Scientist: How does a small helical protein grip a surface where greasy side chains lie among charged ones? It has to cover the former without stranding the latter. The target is a FrmR-family DNA-binding transcriptional regulator from Syntrophomonadaceae, and the binder is an 89-residue minibinder.

Target sequence: MDEVRQRLLTRLRKIEGQVRGVQRMVEAGDDCGEILNQIAAIKSALSSVGLLIFENHAYECICRAIEEENKEAGLKEVVKVLEKLMRHEIYVIKEEI

Starting binder: SSAEEKFKKLLKFLDKMEKKYAGNDALSVVIEAMKEIVKKLEEIGSEKGFRMLRRLFRRLVRKFKDMGEEFREFFEEFEEFLEELEEEE

Backbone model:
Amino acid sequence: MDEVRQRLLTRLRKIEGQVRGVQRMVEAGDDCGEILNQIAAIKSALSSVGLLIFENHAYECICRAIEEENKEAGLKEVVKVLEKLMRHEIYVIKEEI
Amino acid sequence: SSAEEKFKKLLKFLDKMEKKYAGNDALSVVIEAMKEIVKKLEEIGSEKGFRMLRRLFRRLVRKFKDMGEEFREFFEEFEEFLEELEEEE
Repeated sequence: MDEVRQRLLTRLRKIEGQVRGVQRMVEAGDDCGEILNQIAAIKSALSSVGLLIFENHAYECICRAIEEENKEAGLKEVVKVLEKLMRHEIYVIKEEI
Repeated sequence: SSAEEKFKKLLKFLDKMEKKYAGNDALSVVIEAMKEIVKKLEEIGSEKGFRMLRRLFRRLVRKFKDMGEEFREFFEEFEEFLEELEEEE
């Protein structure tokens, strides 16, 4: 638990630095394409943080389902969290036409 | 689509594993959770969704592998399945 929290905070601090980097690029009048590339990197990093949060929560829910023999509740929780992530578009991935 | 075929192959693999390990209650819970996740992500059905699922499952199954011999066997079978599936990319 403490290790997971530290991994999340480390990643978030890197993202904060990336955001500050974009601020400097905007102030300097840097190329629009380069700024958009950095925005894409920030979005990807945030999505990775969201996935890490889900992975660890899913693990805990499954362990609880194993221990408490109430697997239905634990499995419903895993699906519920996944739906929240998809609704916020962190992991919404649409099929190409 | 290629992604849709991969989701279907994964569900078939998990169904096979569920039957194979039906006598292991704890492992059955893990496999059932994986099936529910696959079903939900299959509704969206995309290559990016499948790659995310593959990453999630590899890490999730690894967390359970030390819970017993059948968990380690499942992990090894799952890794082999994923390697075969990756060769189709």

Colleague: The binder lays its second and third helices against a mostly helical site. Every structure and binding effect here is predicted, not measured.

Scientist: The first round is M52->I + R55->S. Both residues, in the binder's helix 3, rest on target L51, and R55 hydrogen-bonds to target S48. Would this be expected to raise or lower binding?

Colleague: Lower it, most likely. The variant has no reliable modelled placement, so its contacts are unknown. Serine plausibly lacks arginine's reach, but either mutation could be responsible.

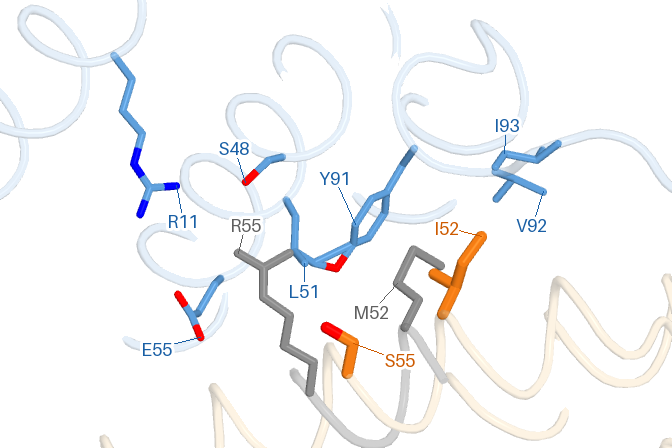
M52->I + R55->S near target S48, L51 and E55, with old side chains gray, new ones orange and target residues blue. The close-ups each come from a single predicted structure, whose polar contacts are dashed; the discussion ignores those that don't recur across predictions.

Scientist: Evaluate R55->K + R59->K. Binder R59 forms a salt bridge with target E55 but sits near the similarly charged target R11.

Colleague: No discernible effect on predicted affinity, so the start remains the current lead. K55 only grazes target L51, while K59 lies against target E55 and near target R7. Long, positive side chains seem roughly interchangeable here.

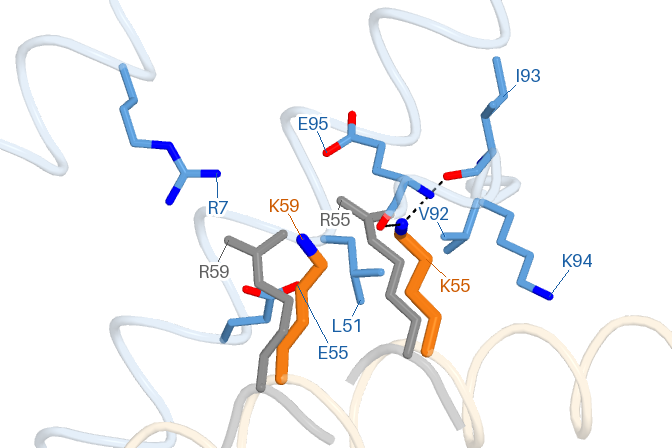
R55->K + R59->K beside target R7, L51 and E55.

Scientist: In helix 2, V30 brushes target I62 and I66, while E32 pairs with target K71 and covers target L75. Is V30->I + E32->F predicted to gain or lose affinity?

Colleague: Likely to lose it. No dependable complex emerges. Phenylalanine cannot keep the salt bridge, though extra bulk at either position might be the trouble.

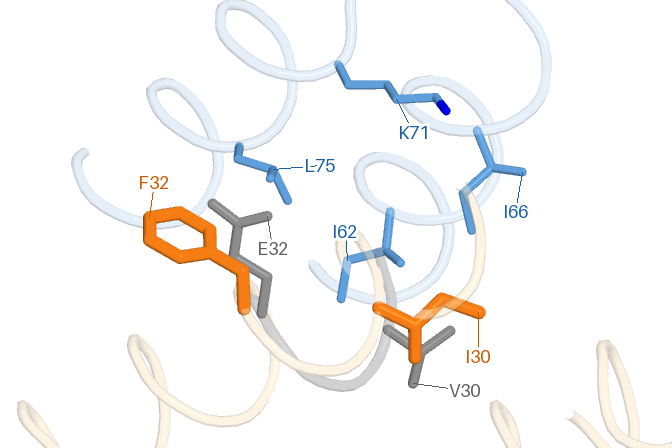
V30->I + E32->F with target I62, I66, K71 and L75.

Scientist: Binder E36 just reaches target V79, and binder G49 just reaches target I93. True or false: E36->K + G49->S weakens predicted binding.

Colleague: True, it is predicted to become much weaker, with no clear docking arrangement. Such faint original contacts don't explain so large a loss.

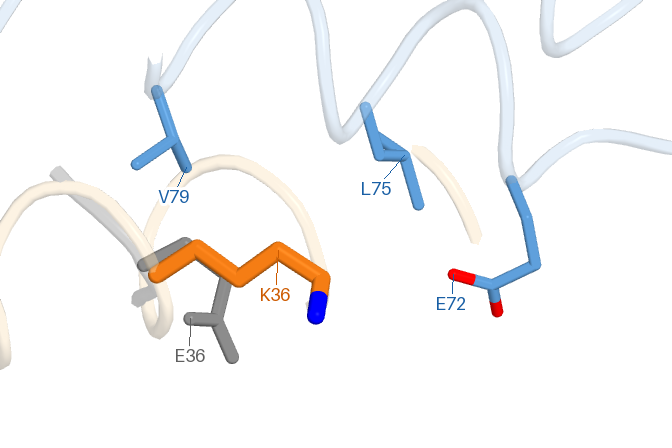
E36->K near target E72, L75 and V79.

Scientist: Would V30->M + G49->K, at two of those lightly touching positions, be expected to raise or lower binding?

Colleague: Lower it, most likely. M30 now meets target I62 and K49 meets target M86. Added contact evidently need not help; perhaps these positions have little room.

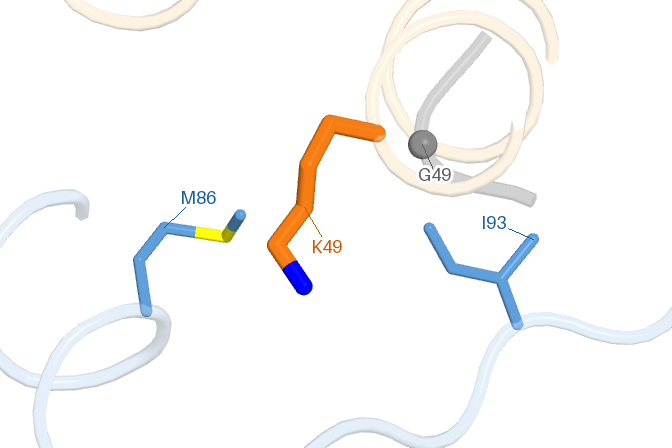
G49->K beside target M86 and I93.

Scientist: Evaluate E47->K + R59->Y in helix 3. E47 has no lasting target contact, and R59 still bridges to target E55 near target R11.

Colleague: Predicted affinity increases, making this the current lead. Binder Y59 lies against target L52, E55 and N56, hydrogen-bonding to N56, and binder R55 takes over the E55 salt bridge. A neutral ring probably suits a spot flanked by target arginines. K47 stays out of contact, but its share cannot be separated.

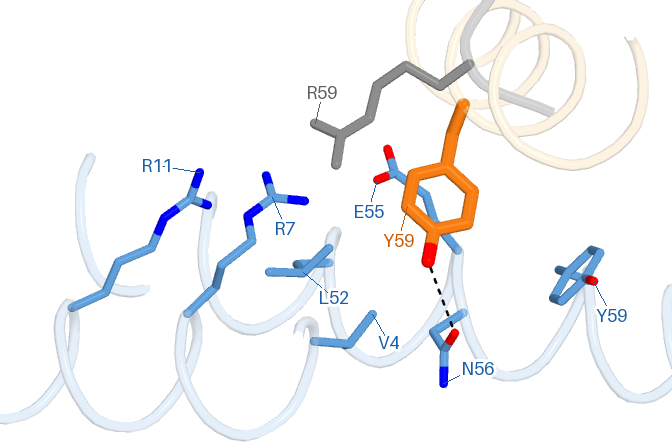
R59->Y among target R11, L52, E55 and N56.

Scientist: Assess V30->K + R55->A. V30 skims target I62 and I66; R55 now spans target L51 and E55.

Colleague: It is predicted to lose a great deal of affinity, and the binding geometry is uncertain. Alanine cannot form the salt bridge, and lysine brings charge toward a greasy patch, so both are suspect.

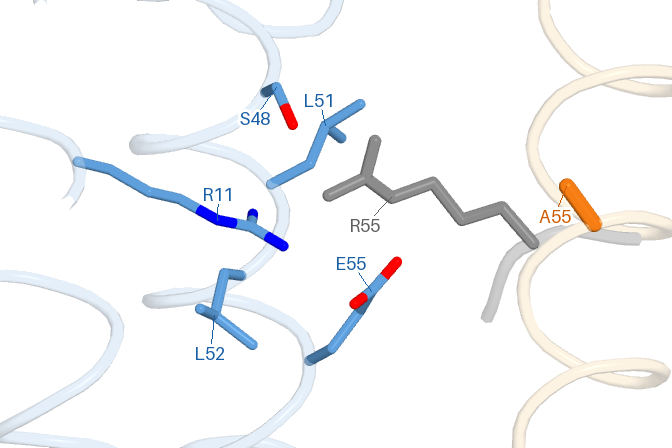
R55->A, overlaid on the earlier design's pose, near target S48, L51 and E55.

Scientist: Binder I37 contacts target V78, and binder F64 covers target Y59, I62 and C63. True or false: I37->M + F64->V is expected to weaken binding.

Colleague: True, as modelled. M37 adds target L82, but V64 keeps only target Y59, and the binder's hydrogen bond to target N56 disappears. Valine may be too short for this patch.

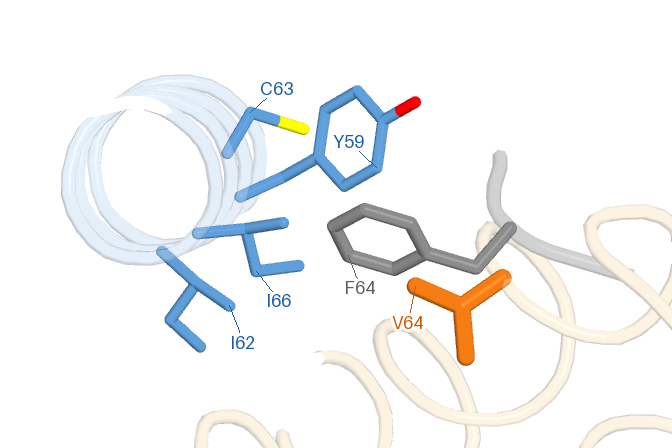
F64->V against target Y59, I62 and C63.

Scientist: Binder V29 sits against target A65, I66 and K71, and binder M52 against target L82, L85 and Y91. Would V29->M + M52->Y be predicted to raise or lower binding?

Colleague: Lower it sharply, most likely. M29 adds target L75, but Y52 gives up its whole patch for target L51. A rigid ring may not fit where flexible methionine does, although M29 could also be costly.

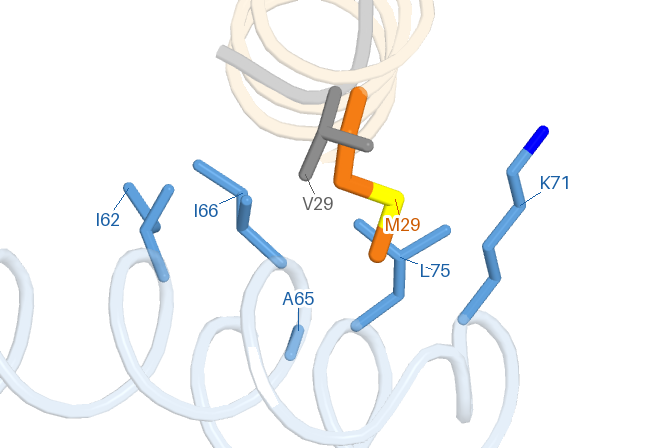
V29->M with target A65, I66, K71 and L75.

Scientist: Evaluate E36->Q + R55->L. E36 is at the fringe of target V79, and R55 holds target L51 and E55.

Colleague: Computed affinity decreases. Q36 touches target L75, and L55 touches target L51 and I93, but the bridge to target E55 is gone and binder K40 leaves target E83. Greasy contact apparently does not replace positive charge at 55.

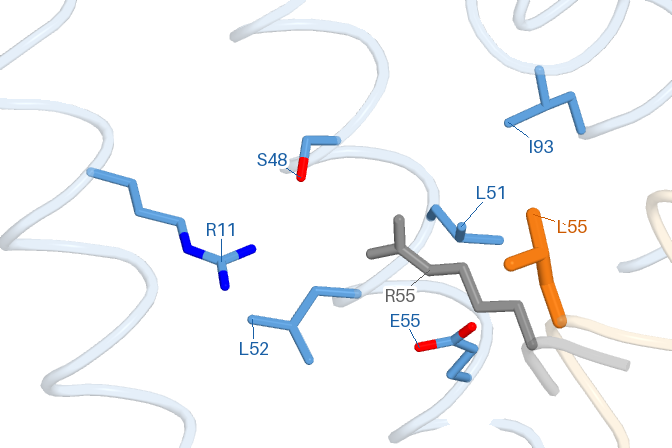
R55->L near target L51, E55 and I93.

Scientist: Assess A26->L + L56->I. Binder A26 leans on target I66, and binder L56 on target F54 and E55.

Colleague: It is expected to lose affinity heavily. L26 keeps I66, I56 trades E55 for target L51, and binder V29 loses target A65. The larger leucine might wedge the helices apart, but neither mutation is isolated.

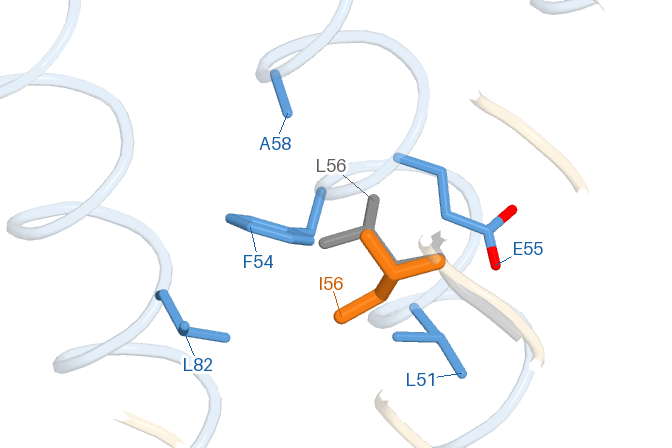
L56->I beside target L51, F54 and E55.

Scientist: True or false: V29->K + F64->M weakens modelled binding. V29 lies by target A65, I66 and K71, and F64 by target Y59, I62 and C63.

Colleague: True, the predicted loss is large, with no trustworthy bound structure. Lysine at 29 would put charge against hydrophobic residues and near target K71, which seems unfavorable.

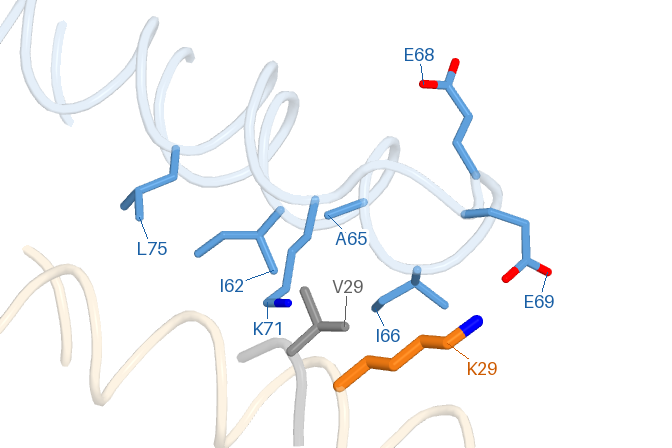
V29->K among target A65, I66 and K71.

Scientist: In helix 2, E32 touches target L75 and I44 touches target M86. Would E32->L + I44->V be expected to raise or lower binding?

Colleague: Neither; it would likely stay unchanged, and the current lead stands. Both replacements keep those partners, suggesting that the acid at 32 is dispensable when leucine supplies the packing.

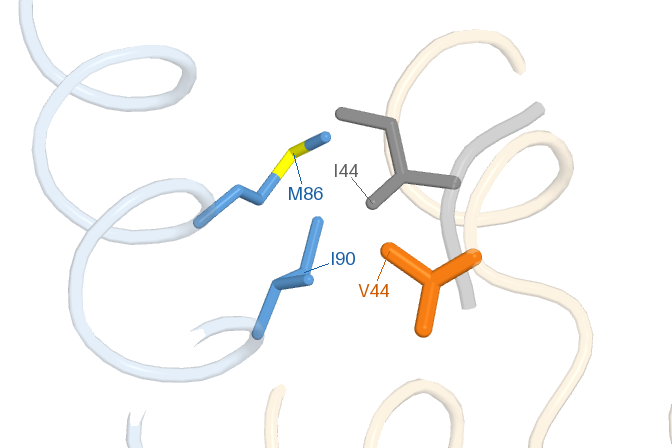
I44->V near target M86 and I90.

Scientist: Evaluate E36->L + L56->T. E36 hardly reaches target V79, while L56 rests on target F54 and E55.

Colleague: Predicted affinity increases, and this becomes the current lead. L36 covers target L75 and V79, a hydrophobic pair that plausibly prefers leucine to a charge. T56 keeps both partners with less bulk. Binder E32 and K48 also gain salt bridges to target K71 and E89, so the credit is hard to divide.

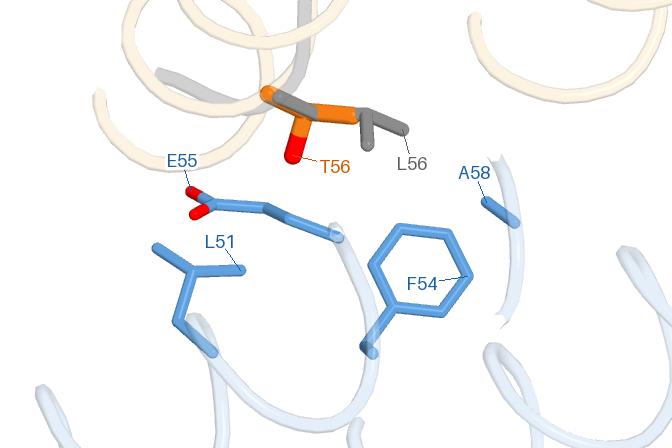
L56->T beside target F54 and E55.

Scientist: Assess K48->M + F64->M. Binder K48 has that bridge to target E89, and F64 still spans target Y59, I62 and C63.

Colleague: Computed affinity holds about steady, and neither mutation is kept. M48 moves to target Y91, and M64 retains only target Y59. Methionine seems tolerable at 64, which points toward V29->K in the earlier pairing and means lost contacts alone cannot explain the valine result.

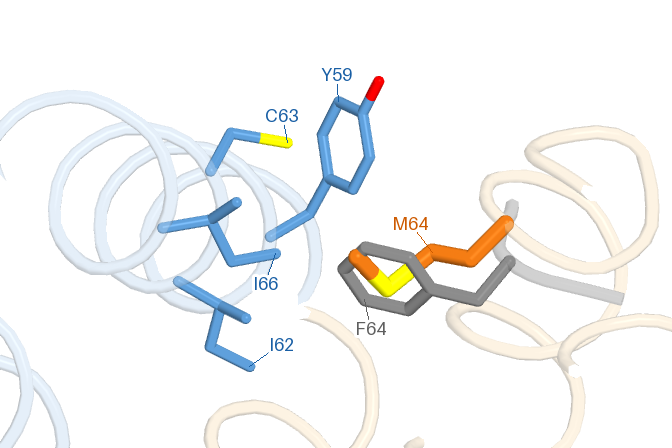
F64->M with target Y59, I62 and C63.

Scientist: Binder L41 contacts target L82 and M86, and binder I44 contacts M86 too. True or false: L41->V + I44->Y is predicted to weaken binding.

Colleague: False; predicted binding barely shifts, so the current lead stays. V41 keeps both partners and Y44 extends to target I90, while binder K40 loses target M86. This end of helix 2 appears forgiving about size.

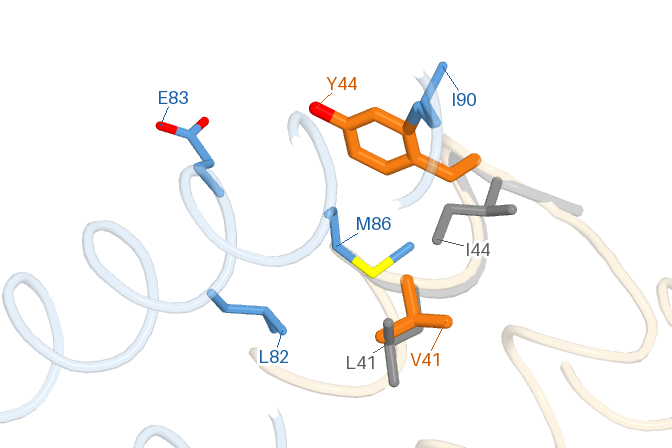
L41->V + I44->Y by target L82, M86 and I90.

Scientist: Binder E32 bridges to target K71 beside L75, and binder K40 bridges to target E83 while lying over L82 and M86. Would E32->T + K40->Y be expected to raise or lower binding?

Colleague: Lower it, most likely. The packing survives, but both salt bridges go. Since leucine is tolerated at 32, the loss at 40 may matter more, though threonine could simply be a poorer substitute.

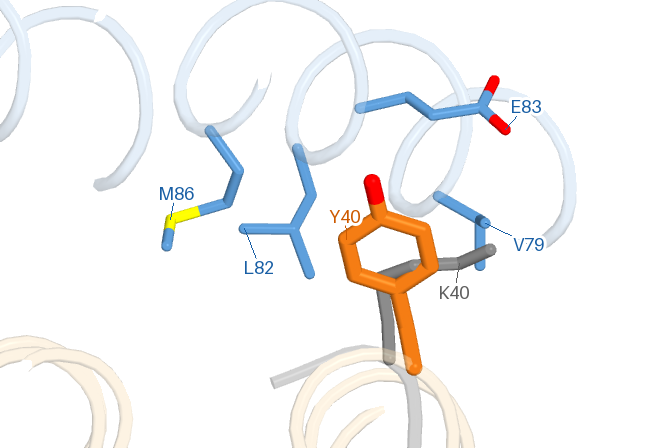
K40->Y against target L82, E83 and M86.

Scientist: Evaluate L36->I + Y59->R. Binder L36 covers target L75 and V79, and binder Y59 lies on target E55 and hydrogen-bonds to target N56.

Colleague: Modelled affinity decreases steeply. I36 loses V79. R59 regains the E55 salt bridge, but drops N56 and sits near target R11 again. This fits a preference for tyrosine at 59, though isoleucine's shape may contribute.

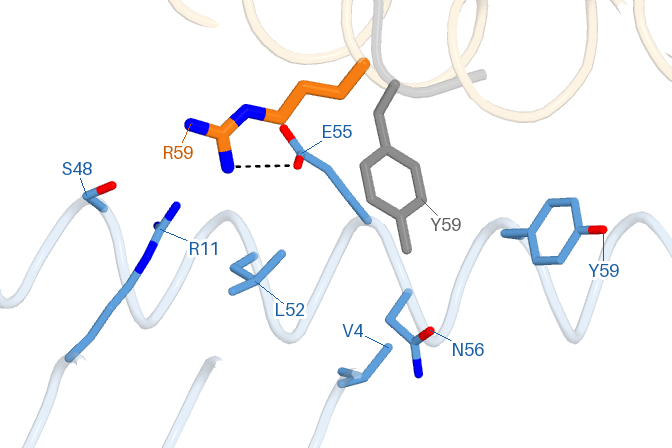
Y59->R among target R11, E55 and N56.

Scientist: Assess A3->I + D25->R. Neither A3, in helix 1, nor D25, in helix 2, has a persistent target contact.

Colleague: It is predicted to gain affinity, and both are kept. R25 hydrogen-bonds to the backbone of target A65, I66 and E68, where a helix ends. Arginine is well suited to the free carbonyls at such an end, a plausible reason for the gain. I3 stays off the interface, though an indirect effect is possible.

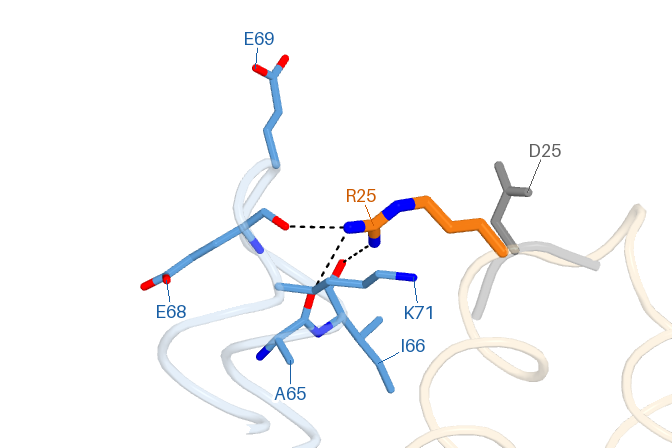
D25->R near target A65, I66 and E68.

Scientist: Which design is best overall?

Colleague: That one, carrying A3->I + D25->R + E36->L + E47->K + L56->T + R59->Y. It is predicted to bind far better than the start, with a confidently modelled interface.

Final binder: SSIEEKFKKLLKFLDKMEKKYAGNRALSVVIEAMKLIVKKLEEIGSKKGFRMLRRTFRYLVRKFKDMGEEFREFFEEFEEFLEELEEEE

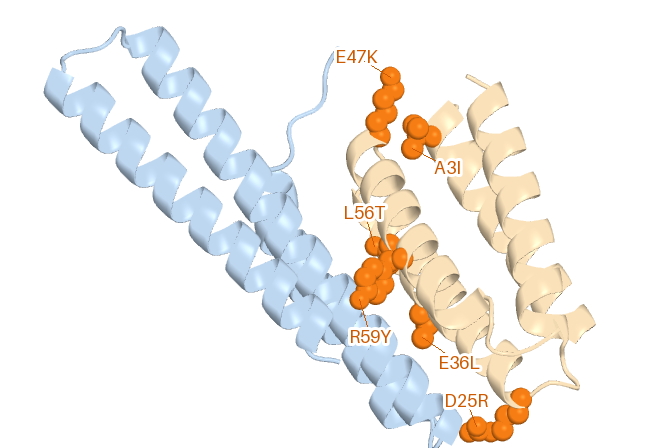
The final complex, with the target pale blue, the binder pale orange and side chains that differ from the start as orange spheres.

Scientist: So what does this target want from a binder?

Colleague: The predictions favor a hydrophobic middle with well-placed polar groups around it. On helix 2, that means compact A26 and V29 against target I66, leucine at 36 by target V79, and nonpolar residues at 37, 41 and 44 along target V78, L82 and M86. On helix 3, they favor M52 on target L85, threonine at 56 by target F54, and phenylalanine or methionine at 64 by target Y59.

The favored polar contacts are binder R25 to the backbone around target I66, K40 to target E83, a long positive residue at 55 near target S48 and E55, and tyrosine at 59 to target N56. The predictions argue against enlarging binder positions 26, 29, 30 or 49, replacing M52, removing the charge at 55, or putting a positive residue at 59 near target R7 and R11. All these mutations come in pairs, so each single-position preference remains an inference.